Side-chain changes in an antibody Fv modelled against a HypC/HybG/HupF chaperone

The chemical problem at this site is to cover aliphatic and aromatic side chains on a helix and neighboring strands while accommodating the polar, acidic end of the chain. The target is a HypC/HybG/HupF family hydrogenase formation chaperone from the Patescibacteria group. All structures and outcomes here are predictions from a structural model and remain untested by experiment.

Target: MCVTFPGKIISKKGMTAVVESNGRKVEIKIDAVPDVKKEDWILVYGDLALKRMSKKEAEETIKILSND

Starting Fv: VH: QVQLVQSGAEVKKPGASVKVSCKASGYTFPYLLYSWVRQAPGQGIEWMGWIELDEGETNYAQKVQGRVTMTTDRSTSTAYMDLRSLRSDDTAVYYCARGWYFRVGPTLIANPMAVWGQGTTVTVSS VL: DVVMTQSPLSLPVTLGQPASISCRSSQSLVDKYGINALNWFQQRPGQSPRRLIYKASNRSSGVPDRFSGSGSGTDFTLKISRVEAEDVGFYYCMQDVQSPWTFGGGTKVEIK

Computed backbone of the complex, before any changes:
């Protein structure tokens, strides 16, 4: 299990979002990226969304982290 | 699979310099982080610093600050560590190790040293 | 500098039995996002180190599940559930919460 992994926003409620990350759906705090929308990619670190990612950046990062 | 191959062993006199290379094979990624450590004979591991690939930012241990320069060459996927003004207590095996990082504003969050080179023995003697 | 203290210094073990290595830091290793920046490395005789665990409890790819890391703050543990012959060597903890990054002094694991 990787503590740092790209995730895709599934739904958003206030400053929390449900994010699909590394094959799981997790609740993530989005205080640092409050403008994210459904289908946006973000970098997950613990229970936080740290920054937005492009789809290309997220896919490249997934390849790296999946091979560690 | 990623592999790091370092340059060969070196024997140097005090006052000389050494430049160790660390060539990566396999995938590349803009947010890679190369760390350099050393291990004196029969001793533990000492961190020397890191260089990150995207902007070339470095962070050096104070003990070697002023004598070390870390660089990268993207075209050859090679990291370098140049240690100057060598002393006998610089005798060690030098390792490069590669990880990755992410930035959040000015903060760098590392996932360090996931892959290691084979080591380069540097002997400094008169 | 963050001082990393490992215990025991030498750990003789019996094949098939559990082993436990402690790492204590002079300061909290929790970063500003609440994550413990503590890593474990194995160095087999004559080999380069390899990373076993990152962020206190996450196994690196290819590391057998008999290795596990736990702990938080200033106290961390690496456990080997059933020691195998290839587990002989030195084990080091390392913090990357602040510069300079610092390693523990190492723990030698050997078969009795």
């Amino acid at each position: 299990m990787c503590v740092t992994f790209p995730g895709k926003i599934i739904s958003k409620k206030g400053m929390t979002a449900v994010v699909e990350s590394n094959g799981r759906k997790v609740e993530i705090k989005i205080d640092a990226v409050p403008d994210v929308k459904k289908e946006d990619w973000i970098l997950v670190y613990g229970d936080l969304a740290l920054k937005r990612m492009s789809k290309k950046e997220a896919e490249e990062t997934i390849k790296i982290l999946s091979n560690d | 699979q990623v592999q790091l191959v370092q340059s060969g062993a070196e024997v140097k006199k005090p006052g000389a310099s050494v430049k160790v290379s660390c060539k990566a094979s396999g995938y590349t990624f803009p947010y890679l982080l190369y760390s350099w450590v050393r291990q004196a004979p029969g001793q533990g591991i000492e961190w020397m610093g890191w260089i990150e690939l995207d902007e070339g930012e470095t962070n050096y241990a104070q003990k070697v600050q002023g004598r070390v320069t870390m660089t990268t060459d993207r075209s050859t996927s090679t990291a370098y560590m140049d240690l100057r003004s060598l002393r006998s207590d610089d005798t060690a095996v030098y390792y490069c190790a590669r990880g990755w990082y992410f930035r959040v504003g000015p903060t760098l969050i590392a996932n360090p040293m996931a892959v290691w080179g084979q080591g380069t023995t540097v002997t400094v003697s008169s | 500098d963050v001082v990393m203290t490992q215990s025991p210094l030498s750990l003789p073990v019996t094949l098939g039995q559990p082993a436990s290595i402690s790492c204590r830091s002079s300061q909290s290793l929790v970063d500003k996002y609440g994550i413990n920046a503590l890593n474990w490395f194995q160095q087999r005789p004559g080999q380069s180190p390899r990373r076993l665990i990152y962020k206190a409890s996450n196994r690196s790819s290819g590391v057998p599940d008999r290795f596990s890391g736990s702990g938080s703050g200033t106290d961390f543990t690496l456990k080997i559930s059933r020691v195998e012959a290839e587990d002989v060597g030195f084990y080091y903890c390392m913090q990357d919460v602040q510069s300079p990054w610092t390693f523990g002094g190492g723990t030698k694991v050997e078969i009795k």

Numbering is sequential along each chain. Binder residues are labelled VH or VL, and unlabelled residues belong to the target. Each candidate is compared with the parent, the best design up to that point.

(1) Against the parent, VH Y31H with VH V104A is predicted to give a far poorer binder. In the parent, VH Y31 only grazes E57, while VH V104 in CDR-H3 rests against L50. The candidate cannot be placed reliably on the target. Alanine may be too short to cover the leucine, although the histidine could also contribute.

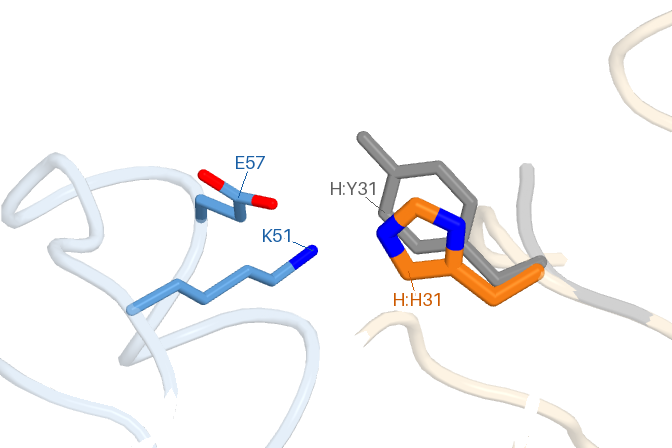
VH Y31H near target K51 and E57, overlaid on the parent's pose, with the old side chain gray, the new one orange and target residues blue. The close-ups each come from a single predicted structure, whose polar contacts are dashed; the description keeps to bonds found in a majority of the models.

(2) VH Y27E with VH F102Y is evaluated for binding, and the predicted call is strongly unfavorable. VH Y27 lies against I64 of the helix, and VH F102 against the strand residues T4 and L43. No dependable pose emerges for the candidate. Both changes bring polarity to largely nonpolar contacts, where a carboxylate or hydroxyl may lose water without finding a partner.

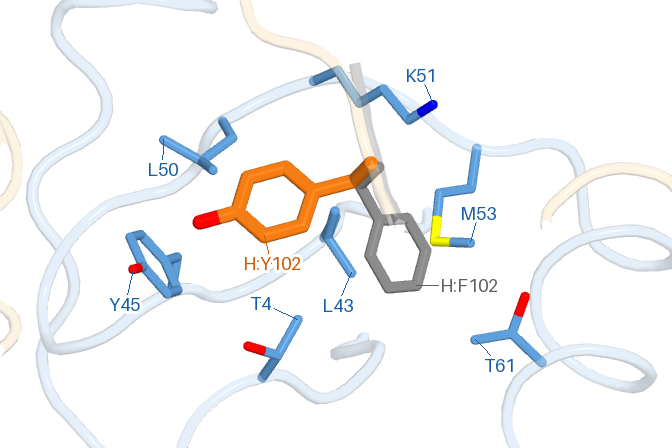
VH F102Y, overlaid on the parent's pose, among target residues including T4, L43 and T61.

(3) If the binder takes on VH V115R and VL S61R, its engagement with the target will likely be enhanced. VH V115 has no lasting contact, whereas the arginine forms a salt bridge with D68 and a hydrogen bond to the N67 backbone. VL S61 touches only D68, but its replacement lies along S66, N67 and D68 and hydrogen-bonds to the S66 backbone. Long, cationic hydrogen-bond donors plausibly suit this acidic tail. Both changes are carried forward.

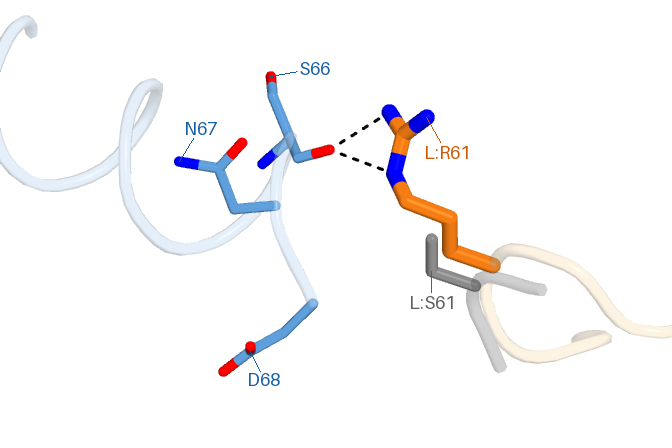
VL S61R beside target S66, N67 and D68.

(4) With VL I35V and VL R61Y, predicted binding stays about level with the parent's. Valine keeps the isoleucine's contacts with V3 and Y45. Tyrosine still covers S66 through D68, trading the hydrogen bond to S66 for one between its own backbone and that of D68, and VH W100 gains contact with I64. A positive charge at VL 61 thus appears dispensable. The parent is retained.

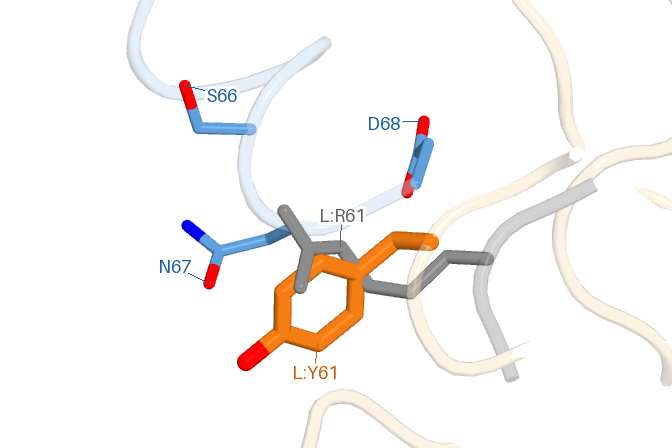
VL R61Y beside target S66, N67 and D68.

(5) VL D31M with VL R61N seems, in the model, very unfavorable to binding. VL D31 in CDR-L1 touches Y45 and hydrogen-bonds to it, a bond methionine is poorly equipped to replace. Asparagine has less reach than VL R61 along the tail. The candidate's position is uncertain, but since serine and tyrosine both support a pose at VL 61, the lost aspartate is the likelier cause.

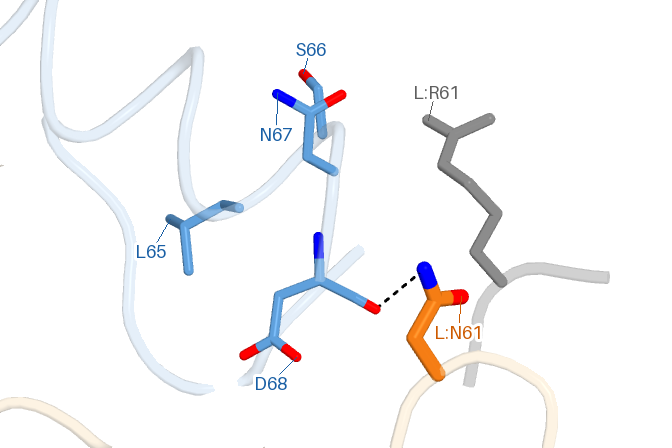
VL R61N near target L65, S66, N67 and D68.

(6) Relative to the parent, VH I109L with VL Y33R is predicted to leave the binder far poorer. VH I109 contacts Y45, and the ring of VL Y33 spans Y45, L48 and L50. The model finds no convincing arrangement for the candidate. Leucine alters only the branching, whereas arginine replaces a ring with a flexible charged group on a hydrophobic patch, probably the greater disturbance.

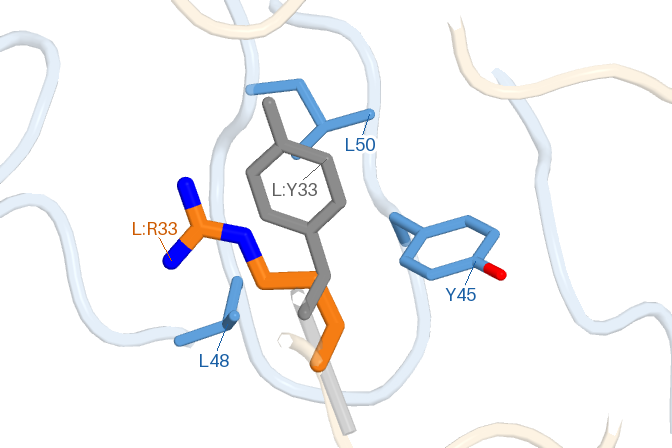
VL Y33R beside target Y45, L48 and L50.

(7) For VH R98K with VL Y33R, the computed verdict is strongly unfavorable. VH R98 makes only marginal contact with D68, and lysine conserves its charge. Again there is no trustworthy pose. The same result with a different companion change points to VL Y33R and its lost aromatic cover over Y45, L48 and L50, although it is never tested alone.

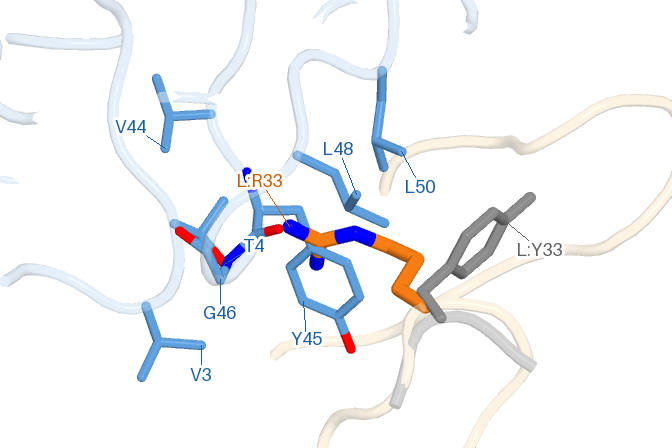
VL Y33R, overlaid on the parent's pose, near target residues including Y45, L48 and L50.

(8) If the binder adopts VH W100Y and VL A37L, its engagement is expected to be enhanced. VH W100 lies against T4 and L65. Tyrosine gives up T4, keeps L65 and reaches D68 with a hydrogen bond, which seems apt where nonpolar helix meets acidic tail. VL 37 goes from no steady contact to brushing Y45. Nearby, VH F102 shifts from Y45 and L50 toward T61, and VL K55 gains Y45. Credit cannot be divided, and both changes are carried forward.

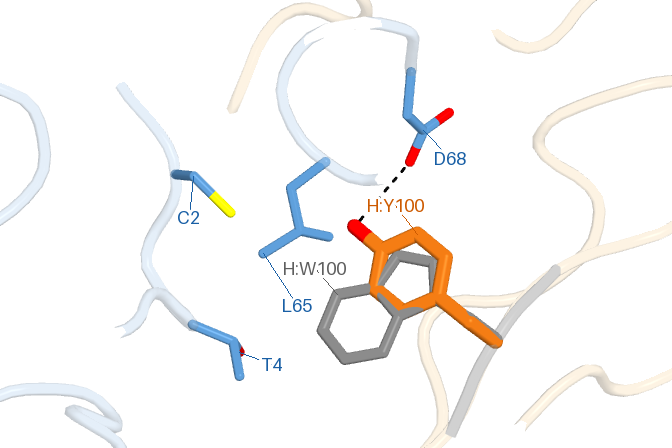
VH W100Y among target C2, T4, L65 and D68.

(9) With VH F29M and VH R115S, predicted binding deteriorates sharply. The VH F29 ring covers E60, T61 and I64 along the helix, but methionine retains only I64. Serine loses the hydrogen bond from VH R115 to the N67 backbone and scarcely reaches D68. The hold on both helix and tail shrinks, and either loss may matter.

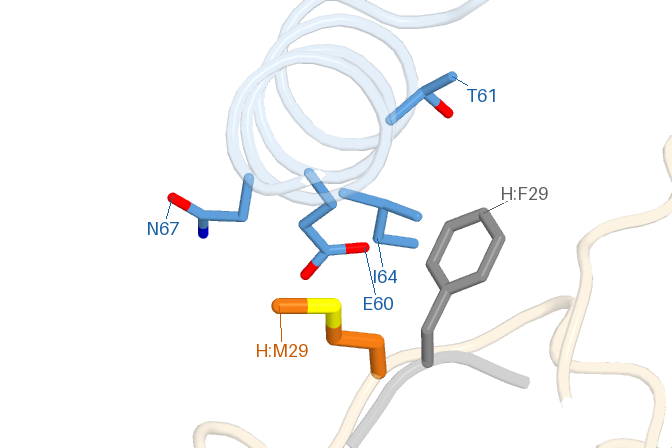
VH F29M beside target E60, T61, I64 and N67.

(10) VH I109M with VH A114Y appears unfavorable to modelled binding. Methionine keeps the contact with Y45 and adds L50. Tyrosine turns the faint contact of VH A114 with D68 into a close, hydrogen-bonded one, but VH Y100 loses both its bond and its contact with that residue. The new ring may simply displace an existing partner, though a cost from the more flexible methionine cannot be excluded.

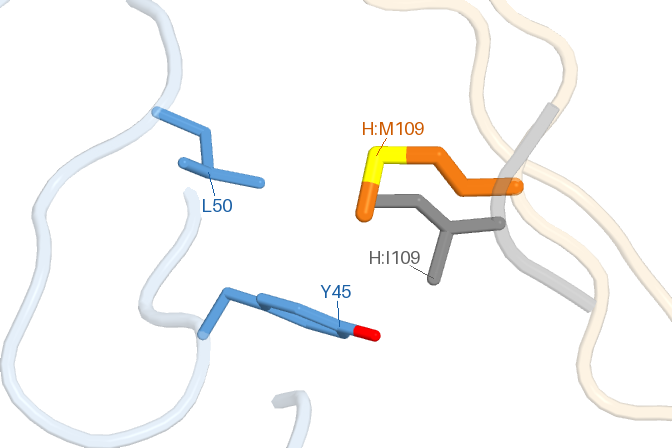
VH I109M beside target Y45 and L50.

(11) Compared with the parent, VH Y27G with VH R115G is predicted to make a poorer binder. VH 27 has no steady contact in this parent or in the candidate. Glycine at VH 115 loses the bond to the N67 backbone, and although VL R61 gains such a bond, VH Y100 loses its own to D68. A weaker hold on the tail could explain the result, as could loops loosened by glycine.

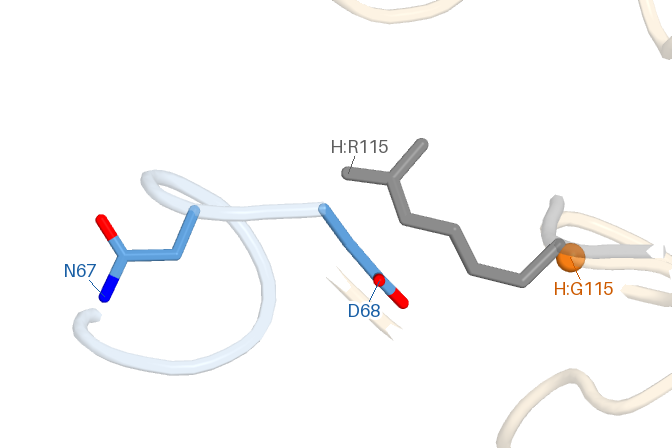
VH R115G near target N67 and D68.

(12) On evaluation of VL D31F with VL R61H, the predicted call is strongly unfavorable. Phenylalanine cannot reproduce the hydrogen bond from VL D31 to Y45, and histidine may not reach the S66 backbone as VL R61 does. The candidate has no well-defined pose. As in candidate 5, a nonpolar residue at VL 31 is the chief suspect, but both candidates also alter VL 61.

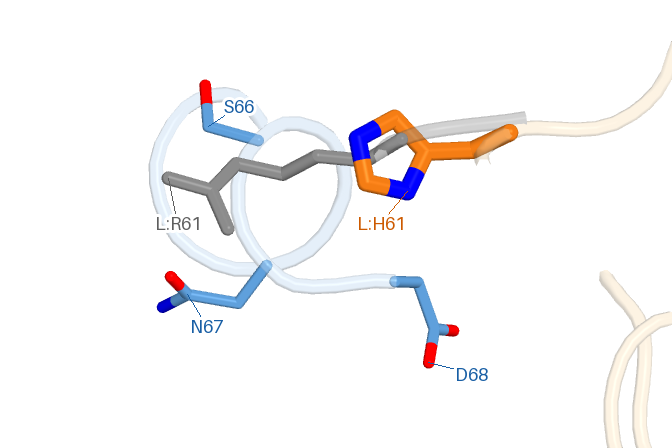
VL R61H beside target S66, N67 and D68.

(13) If the binder takes on VH R103D and VH R115S, engagement will likely be severely impaired. VH R103 hydrogen-bonds to K51 through its backbone, and VH R115 bonds to the N67 backbone. The candidate cannot be positioned with confidence. Aspartate could in principle keep a backbone bond, so that contact offers little explanation. The pair does make CDR-H3 much less positive, which may be unwelcome near the acidic helix and tail.

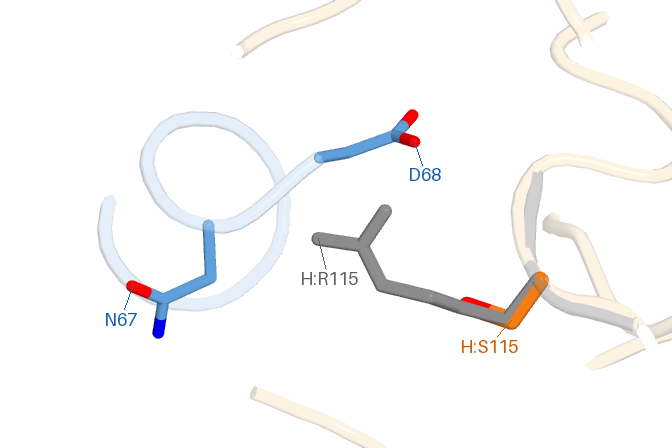
VH R115S near target N67 and D68, overlaid on the parent's pose.

(14) With VH L32F and VH A114K, predicted binding improves on the parent's. VH L32 has no persistent contact, whereas phenylalanine reaches I64. VH A114 hardly meets D68, but lysine lies against it and hydrogen-bonds to its backbone, while VL R61 loses contact with D68. Unlike tyrosine in candidate 10, the slender lysine leaves the VH Y100 bond intact, suggesting a better fit in a crowded space. Either change may contribute, and both are carried forward.

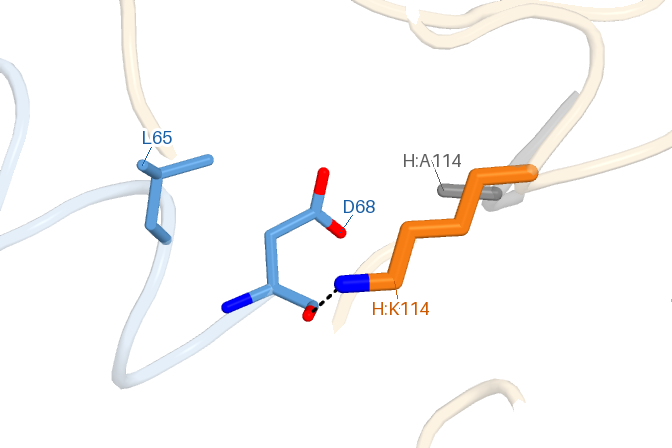
VH A114K beside target L65 and D68.

(15) VH L53Q with VL S60A seems largely inconsequential for predicted binding. Neither position, in CDR-H2 and CDR-L2 respectively, holds a steady target contact before or after the change. VL I35 gains contact with V3, to no evident benefit. The parent is retained.

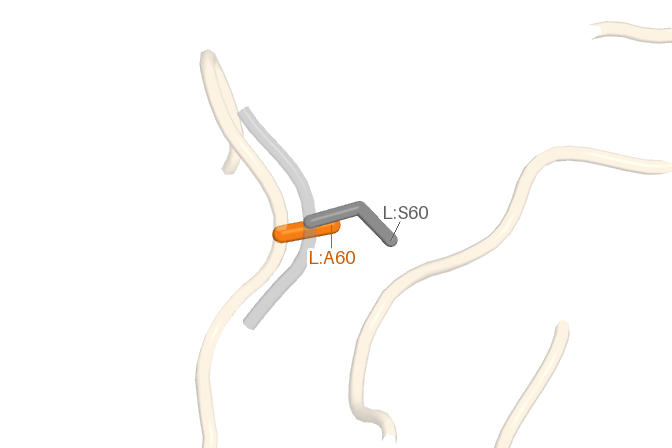
VL S60A, with no target residue close enough to be drawn.

Candidate 14 is the best design overall, combining VH L32F, W100Y, A114K and R115 in place of valine with VL A37L and S61R. It is predicted to bind far better than the starting Fv, with moderate confidence in the modelled interface.

Final Fv: VH: QVQLVQSGAEVKKPGASVKVSCKASGYTFPYFLYSWVRQAPGQGIEWMGWIELDEGETNYAQKVQGRVTMTTDRSTSTAYMDLRSLRSDDTAVYYCARGYYFRVGPTLIANPMKRWGQGTTVTVSS VL: DVVMTQSPLSLPVTLGQPASISCRSSQSLVDKYGINLLNWFQQRPGQSPRRLIYKASNRSRGVPDRFSGSGSGTDFTLKISRVEAEDVGFYYCMQDVQSPWTFGGGTKVEIK

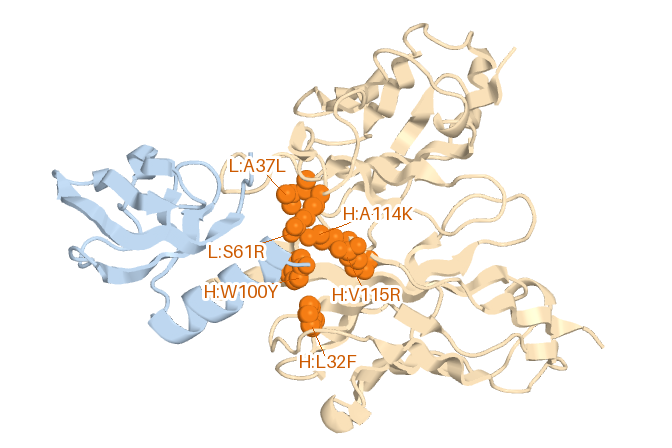
The final complex, with the target pale blue, the binder pale orange and side chains that differ from the start as orange spheres.

The predictions favor a binder that matches each part of this site separately, though paired changes make every single-position preference an inference. On the helix, aromatic rings at VH 27, 29 and 32 surround I64. On the strands, VH F102 covers T4 and L43, VH V104 covers L50, and VH I109 and VL Y33 cover Y45, with VL D31 supplying a hydrogen bond. At the tail, the model favors long donors: VH R98 and R115 form salt bridges with D68, VH Y100 and K114 hydrogen-bond to it, and VL R61 holds the S66 backbone, although tyrosine appears tolerable there. The predictions argue against new charge or polarity on the hydrophobic contacts, reduced cover at VH 29 or 104, nonpolar residues at VL 31, short side chains at VH 115, and bulk that displaces VH Y100 from D68.